# Designing a minibinder against CaiE

The target is the carnitine operon protein CaiE, or possibly one domain of it. Its binding site spans largely hydrophobic strands, the loops beside them and a helix rich in charged residues.

Target sequence: MPGVHRSNHDTQVNDALVNDALFVAENAVIVGDVVLEKGVNVWYGAVIRGDLNSIRIGWGSNVQENAALHVERGCGVVIGSNVSIGHGAIVHGCTVGNNVIVGMGALLLNGAVIQENSIVGAGCVVREETTIPPRSLVVGVPGRVVRRLSDKEVDSIVKNAAEYRKLAEEHRRWKRIDGSDG

The binder has 68 residues and meets this site with three helices.

Starting sequence: MNENLKEYFQDIIDAIEETDYPEEEKEELKETMRRHQAQAEEYFKEHGISDELDEDETIDAIVKFWAS

Folding the sequences together gives this model.
Amino acid sequence: MPGVHRSNHDTQVNDALVNDALFVAENAVIVGDVVLEKGVNVWYGAVIRGDLNSIRIGWGSNVQENAALHVERGCGVVIGSNVSIGHGAIVHGCTVGNNVIVGMGALLLNGAVIQENSIVGAGCVVREETTIPPRSLVVGVPGRVVRRLSDKEVDSIVKNAAEYRKLAEEHRRWKRIDGSDG
Amino acid sequence: MNENLKEYFQDIIDAIEETDYPEEEKEELKETMRRHQAQAEEYFKEHGISDELDEDETIDAIVKFWAS
């Protein structure tokens, strides 16, 4: 798999769990204790570095261009299903529930918890140890919950993740143009 | 401009005003939302998104904007 690096002689790599990803861009970097569930798609220039703790990314989630997921010794990263991690977002040592959008350029800090069915707005900074309740629109610096999401917004989060999976299937075929039959 | 797009962001701005956050924070949040509205309007223009979208279609497009 492109961009996957292993630096410990005693470390065993679970290729089956990493191989369950739908798409991993050729220039994405995935290092350390990282598990990508089925349907996960990782886009160009993304960095997923589980060197000090673990990173787990749930079913069908996407990690978009130049996003960075990193850990701290006391804080792993857990990402639920149908999550969209927007362009250039930084997810650092925190937990993201199911059906969440992490907007472009957002910054989630150690110990933050974004509960399910929420939108973190573009450029929002969610401070350390902050818990965002379910079904929240959280925006600003520092991040503030400004209202609940409507049913249609929540449905659209799931639709958006599905659209990324369709797009990933197209890009998977492009990855094979370098002489691979595909 | 899509009127549903304007209403989406105005509803957020109205919700911010109803919070009990300090007035300085409310003003910063509202300014942020006006900036996001402008960015969403540009996103719609750049992607050829119709001004005639109904409310549900507009929400789908705004969610794509949030996710991009």

All structures and binding outcomes here come from computation, and none has been measured. Each variant is built on the running best and compared with it.

## Along binder helices 2 and 3

Is the P22D+K64R variant predicted to gain or lose affinity for the target?

Prediction: It gains affinity and becomes the running best. Binder loop position 22 has no lasting target contact either way. On helix 3, K64 forms a salt bridge with target E163, whereas R64 only grazes target N160. These contacts do not explain the gain.

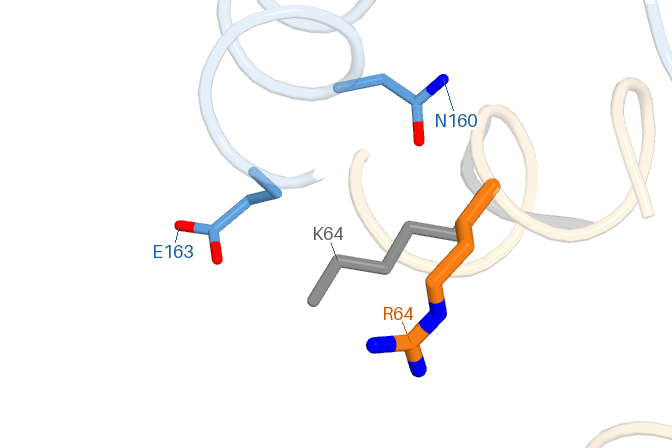
K64R near target N160 and E163, with the old side chain gray, the new one orange and target residues blue. In every panel, a dashed line is a polar contact in that particular model; the text follows the consensus of the predictions, so the two can differ.

Assume H36Q+F65W is introduced. Is binding predicted to drop?

Prediction: No, it rises, and both swaps carry forward. On helix 2, Q36 keeps histidine's hydrogen bond to the backbone of target A122 but gives up its packing there. On helix 3, W65 rests against target M104, as phenylalanine does. The larger ring may cover the methionine better, though neither swap can be credited alone.

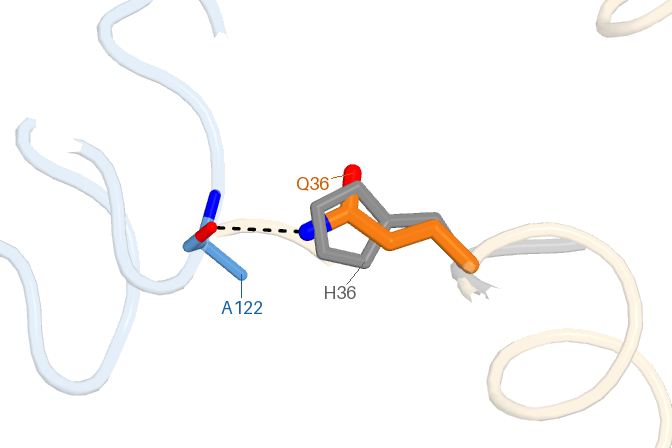
H36Q beside target A122.

Is L29I+D56S expected to weaken the interaction?

Prediction: Yes, greatly, so the running best stands. Binder L29, on helix 2, touches target V139, R144 and V146, while isoleucine reaches only R144. On helix 3, S56 loses aspartate's packing against target K152, whose salt bridge moves from binder D60 to E55. Isoleucine branches closer to the backbone than leucine and may fit the two valines poorly, but either swap could be costly.

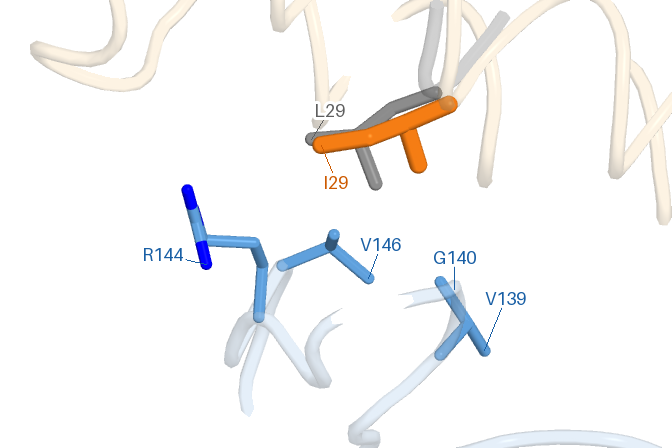
L29I among target V139, G140, R144 and V146.

For predicted binding, is V63I+R64K an upgrade or a downgrade?

Prediction: Neither; it is a sideways move and is not kept. On helix 3, I63 retains valine's contacts with target I101 and S156 and trades I157 for I119. Binder R64 pairs with target E163 in the running best, while K64 merely brushes N160 and E163. These conservative swaps seem tolerated, unless their effects cancel.

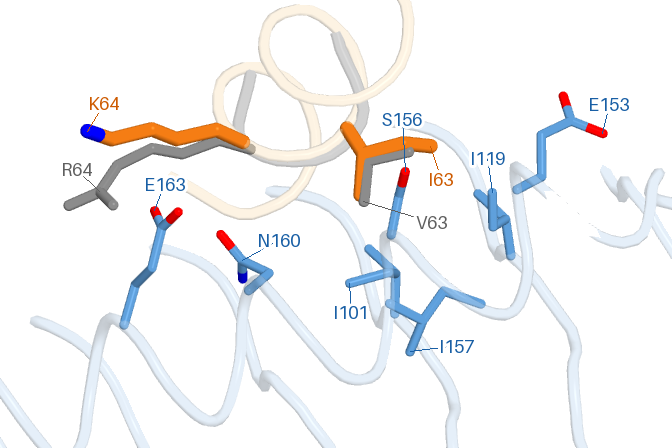
V63I+R64K with target I101, I119, S156, I157, N160 and E163.

## Binder E25 and other contacts with the target strands

Is the binder predicted to bind better with E25N+Q36Y?

Prediction: No, far worse, and the variant is dropped. In the running best, E25 on helix 2 forms a salt bridge with target R144, and Q36 hydrogen-bonds to the backbone of target A122. The variant cannot be placed reliably, so its contacts are unknown. Losing the negative charge and crowding the target loop with tyrosine are both plausible causes.

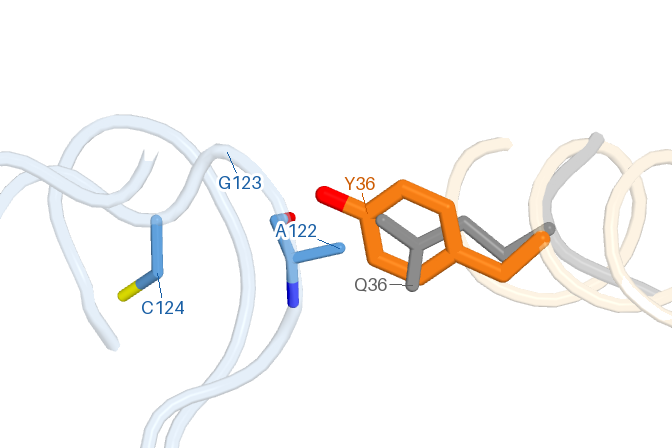
Q36Y near target A122, G123 and C124, with the variant laid onto the earlier design's pose.

Does E25Q+M33R hurt predicted binding?

Prediction: Yes, badly, and neither swap is kept. Again the binder's placement is uncertain. Glutamine has roughly glutamate's shape but cannot form a salt bridge with target R144. Further along helix 2, arginine puts a charge where M33 lies against hydrophobic target V139. Either could account for the loss.

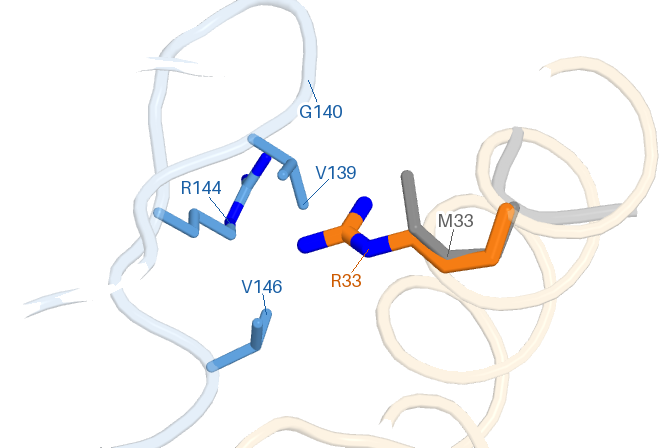
M33R near target V139, G140, R144 and V146, with the variant superimposed on the earlier pose.

Is E25D+W66D expected to gain or lose affinity?

Prediction: It loses a great deal and is set aside. No dependable arrangement of the complex emerges. Binder D25 keeps its charge but may be too short to reach target R144. On helix 3, W66 covers target I119, G121 and A122, a nonpolar patch where burying an aspartate is probably expensive.

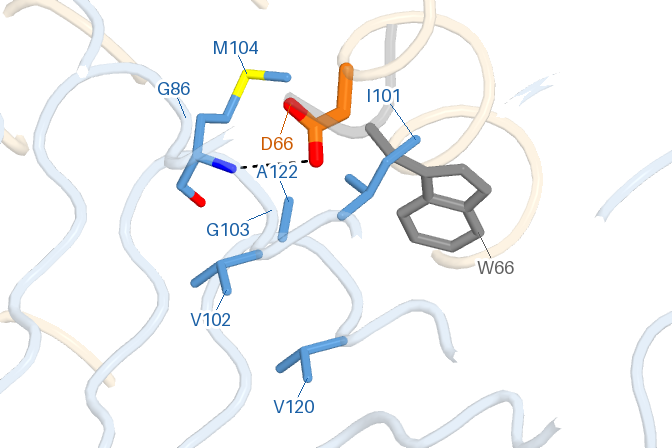
W66D with target G86, I101, G103, M104, V120 and A122.

## Binder helix 3 and the loop after helix 1

Suppose the binder carries D60S+A67L. Is binding predicted to drop?

Prediction: Yes, steeply, so the running best is unchanged. Binder D60 forms salt bridges with target K152 and K159 and a hydrogen bond with S156, and serine holds none of these. Binder L67 touches target I101 but loses alanine's backbone hydrogen bonds to target H87, and the binder shifts on the site. Helix 3 appears to lose two polar anchors at once.

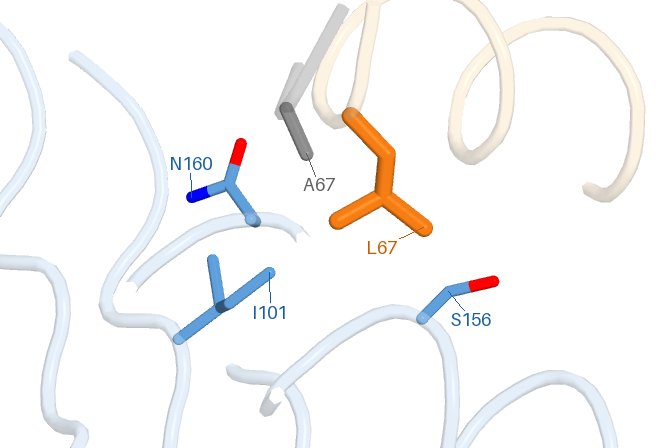
A67L near target I101, S156 and N160, with the old binder laid onto the new pose.

Does D56Q+I59Q weaken the modelled interaction?

Prediction: Yes, severely, and the variant is discarded. Both glutamines preserve the earlier packing on the target helix, and Q59 adds hydrogen bonds to target S156 and the K152 backbone. However, binder D60 loses its salt bridge to K152, and binder E25 and V63 lose some packing. The new hydrogen bonds may not repay the cost of taking polar groups out of water.

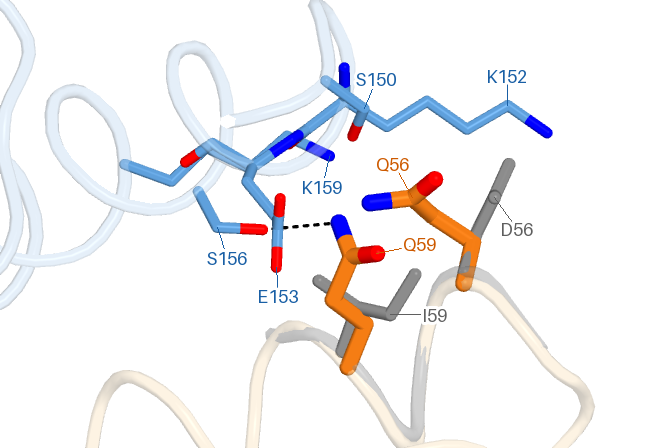
D56Q+I59Q facing target S150, K152, E153, S156 and K159.

Is T19K+M33F an upgrade or a downgrade for computed binding?

Prediction: A large downgrade, so it is not carried forward. Binder loop residue T19 scarcely reaches target V146, while K19 lies against it and hydrogen-bonds to the V145 backbone. Binder F33 still meets target V139. Yet binder E25 and L29 stop packing against target R144, and the backbone bond from binder A67 to target H87 gives way to one with Q64. The swaps may unsettle the wider fit.

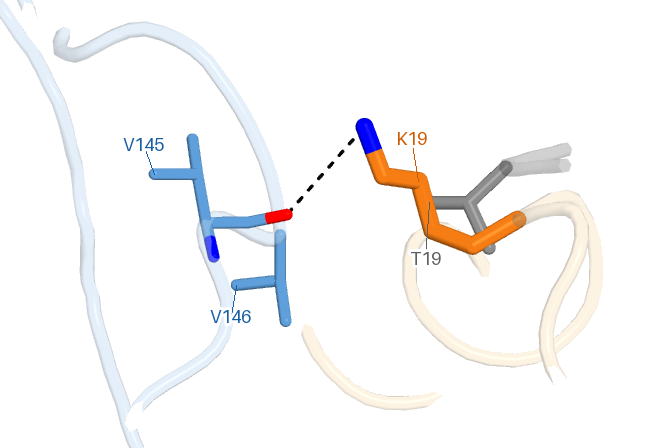
T19K beside target V145 and V146.

## From binder helix 1 to the C-terminus

Is the binder expected to bind better with A15S+W66I?

Prediction: Yes, better, and this becomes the running best. On helix 1, S15 sits against target R147, as alanine does. Binder I66 keeps the backbone hydrogen bond to target M104 and the packing on I119 and G121, and exchanges A122 for I101. Binder S68 gains a backbone hydrogen bond to target H87. A compact hydrophobic side chain may suit this patch, although S15 could also contribute.

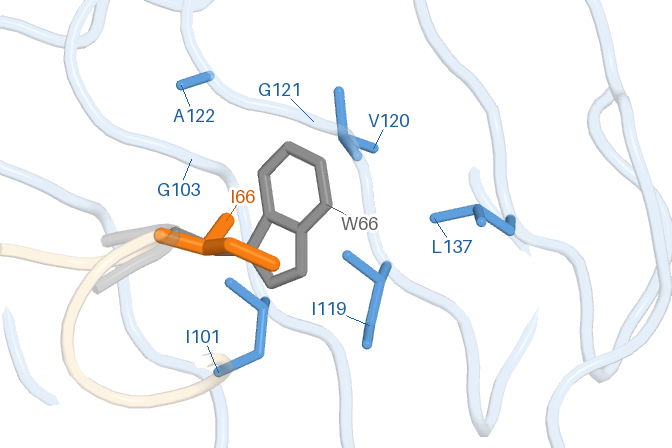
W66I among target I101, G103, I119, G121, A122 and L137.

Is A67G+S68P predicted to hurt binding?

Prediction: Yes, it hurts, and the running best stays. Binder A67 and S68 both hold target H87 through their backbones, and A67 also touches I101. G67 makes no stable contact, while P68 instead meets target I119, L137 and the A122 backbone. Flexible glycine followed by constrained proline probably redirects the end of the chain.

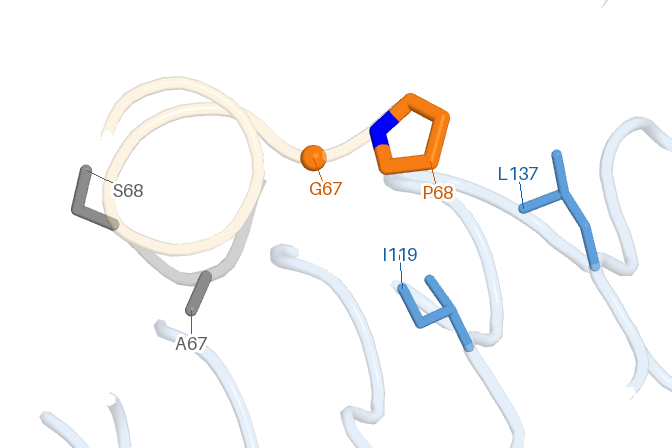
A67G+S68P near target I119 and L137, with the old binder superimposed on the new pose.

Does I12M+D60E gain or lose predicted affinity?

Prediction: It loses affinity and is not kept. On helix 1, M12 touches target L137, as isoleucine does. Binder E60 retains both lysine salt bridges, but loses the hydrogen bond to target S156 and comes close to negatively charged D155. The backbone bond from binder A67 to target H87 also disappears. Length may matter alongside charge at position 60, though M12 could share the blame.

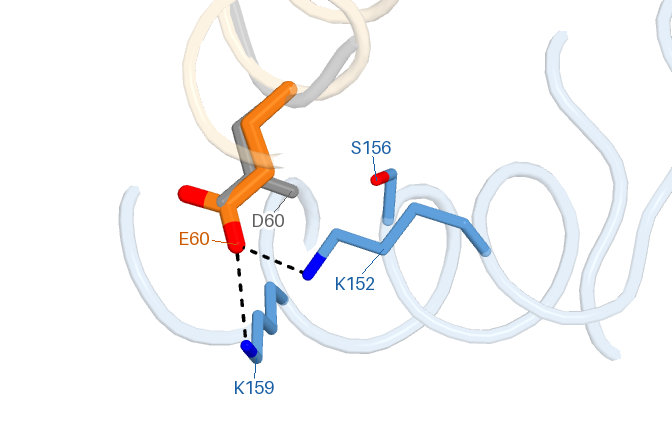
D60E with target K152, S156 and K159.

Assume T19I+E25Q is introduced. Is binding expected to fall?

Prediction: Yes, sharply, and both swaps are dropped. The variant has no trustworthy placement. Binder T19 makes only glancing contact with target V146, so losing the salt bridge from E25 to target R144 seems the likelier cause. All the variants that alter E25 fare similarly, but each carries a second swap.

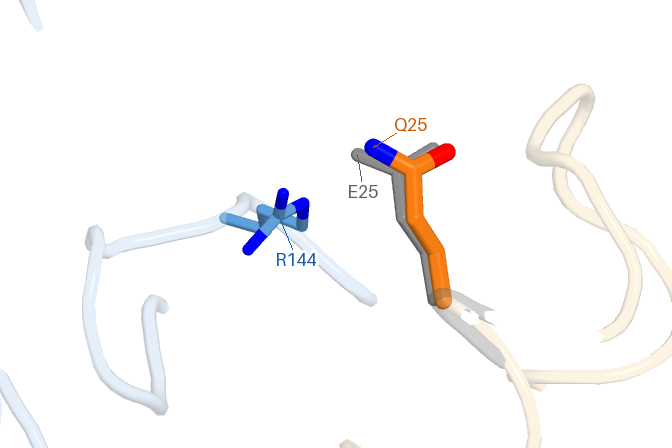
E25Q beside target R144, with the variant laid onto the earlier design's pose.

Is Y8E+A67Y predicted to weaken the interaction?

Prediction: Yes, by a wide margin, and the running best holds. On helix 1, Y8 lies against target E153 and hydrogen-bonds to it, whereas E8 brings two negative charges together. Binder Y67 takes over the backbone bond to target M104 from I66 and rests on target I119 and G121, while binder W65 leaves M104. Repulsion and a rearranged helix end probably outweigh new hydrogen bonds from binder S68 to target Q64 and N160.

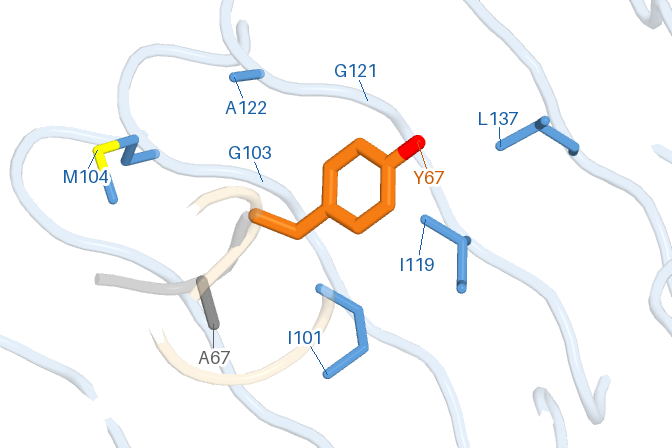
A67Y among target I101, M104, I119, G121, A122 and L137.

## The whole interface

The best design overall carries A15S+P22D+H36Q+K64R+F65W+W66I. It is predicted to bind far better than the start, and its interface is modelled with confidence.

Final sequence: MNENLKEYFQDIIDSIEETDYDEEEKEELKETMRRQQAQAEEYFKEHGISDELDEDETIDAIVRWIAS

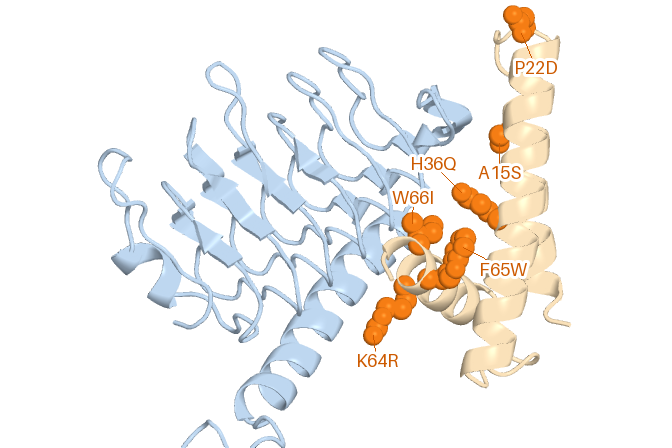
The final complex, with the target pale blue, the binder pale orange and side chains that differ from the start as orange spheres.

Because the swaps come in pairs, preferences at single positions are inferences. The predictions favor two acidic anchors on the binder: glutamate at 25 for target R144, and aspartate at 60 for target K152, S156 and K159.

They also favor well-fitted hydrophobic side chains: binder L29 and M33 on target V139, I59 along the target helix, valine or isoleucine at 63 on target I101, W65 on target M104, and I66 on target I101 and I119. At the edges, they favor binder Y8 beside target E153, Q36 at the backbone of target A122, and small A67 and S68, whose backbones reach target H87.

The predictions argue against altering either acidic anchor, putting polar or charged groups at binder positions 33, 59 or 66, placing an acid beside target E153, and adding bulk at 67 or a glycine-proline pair at the binder's end.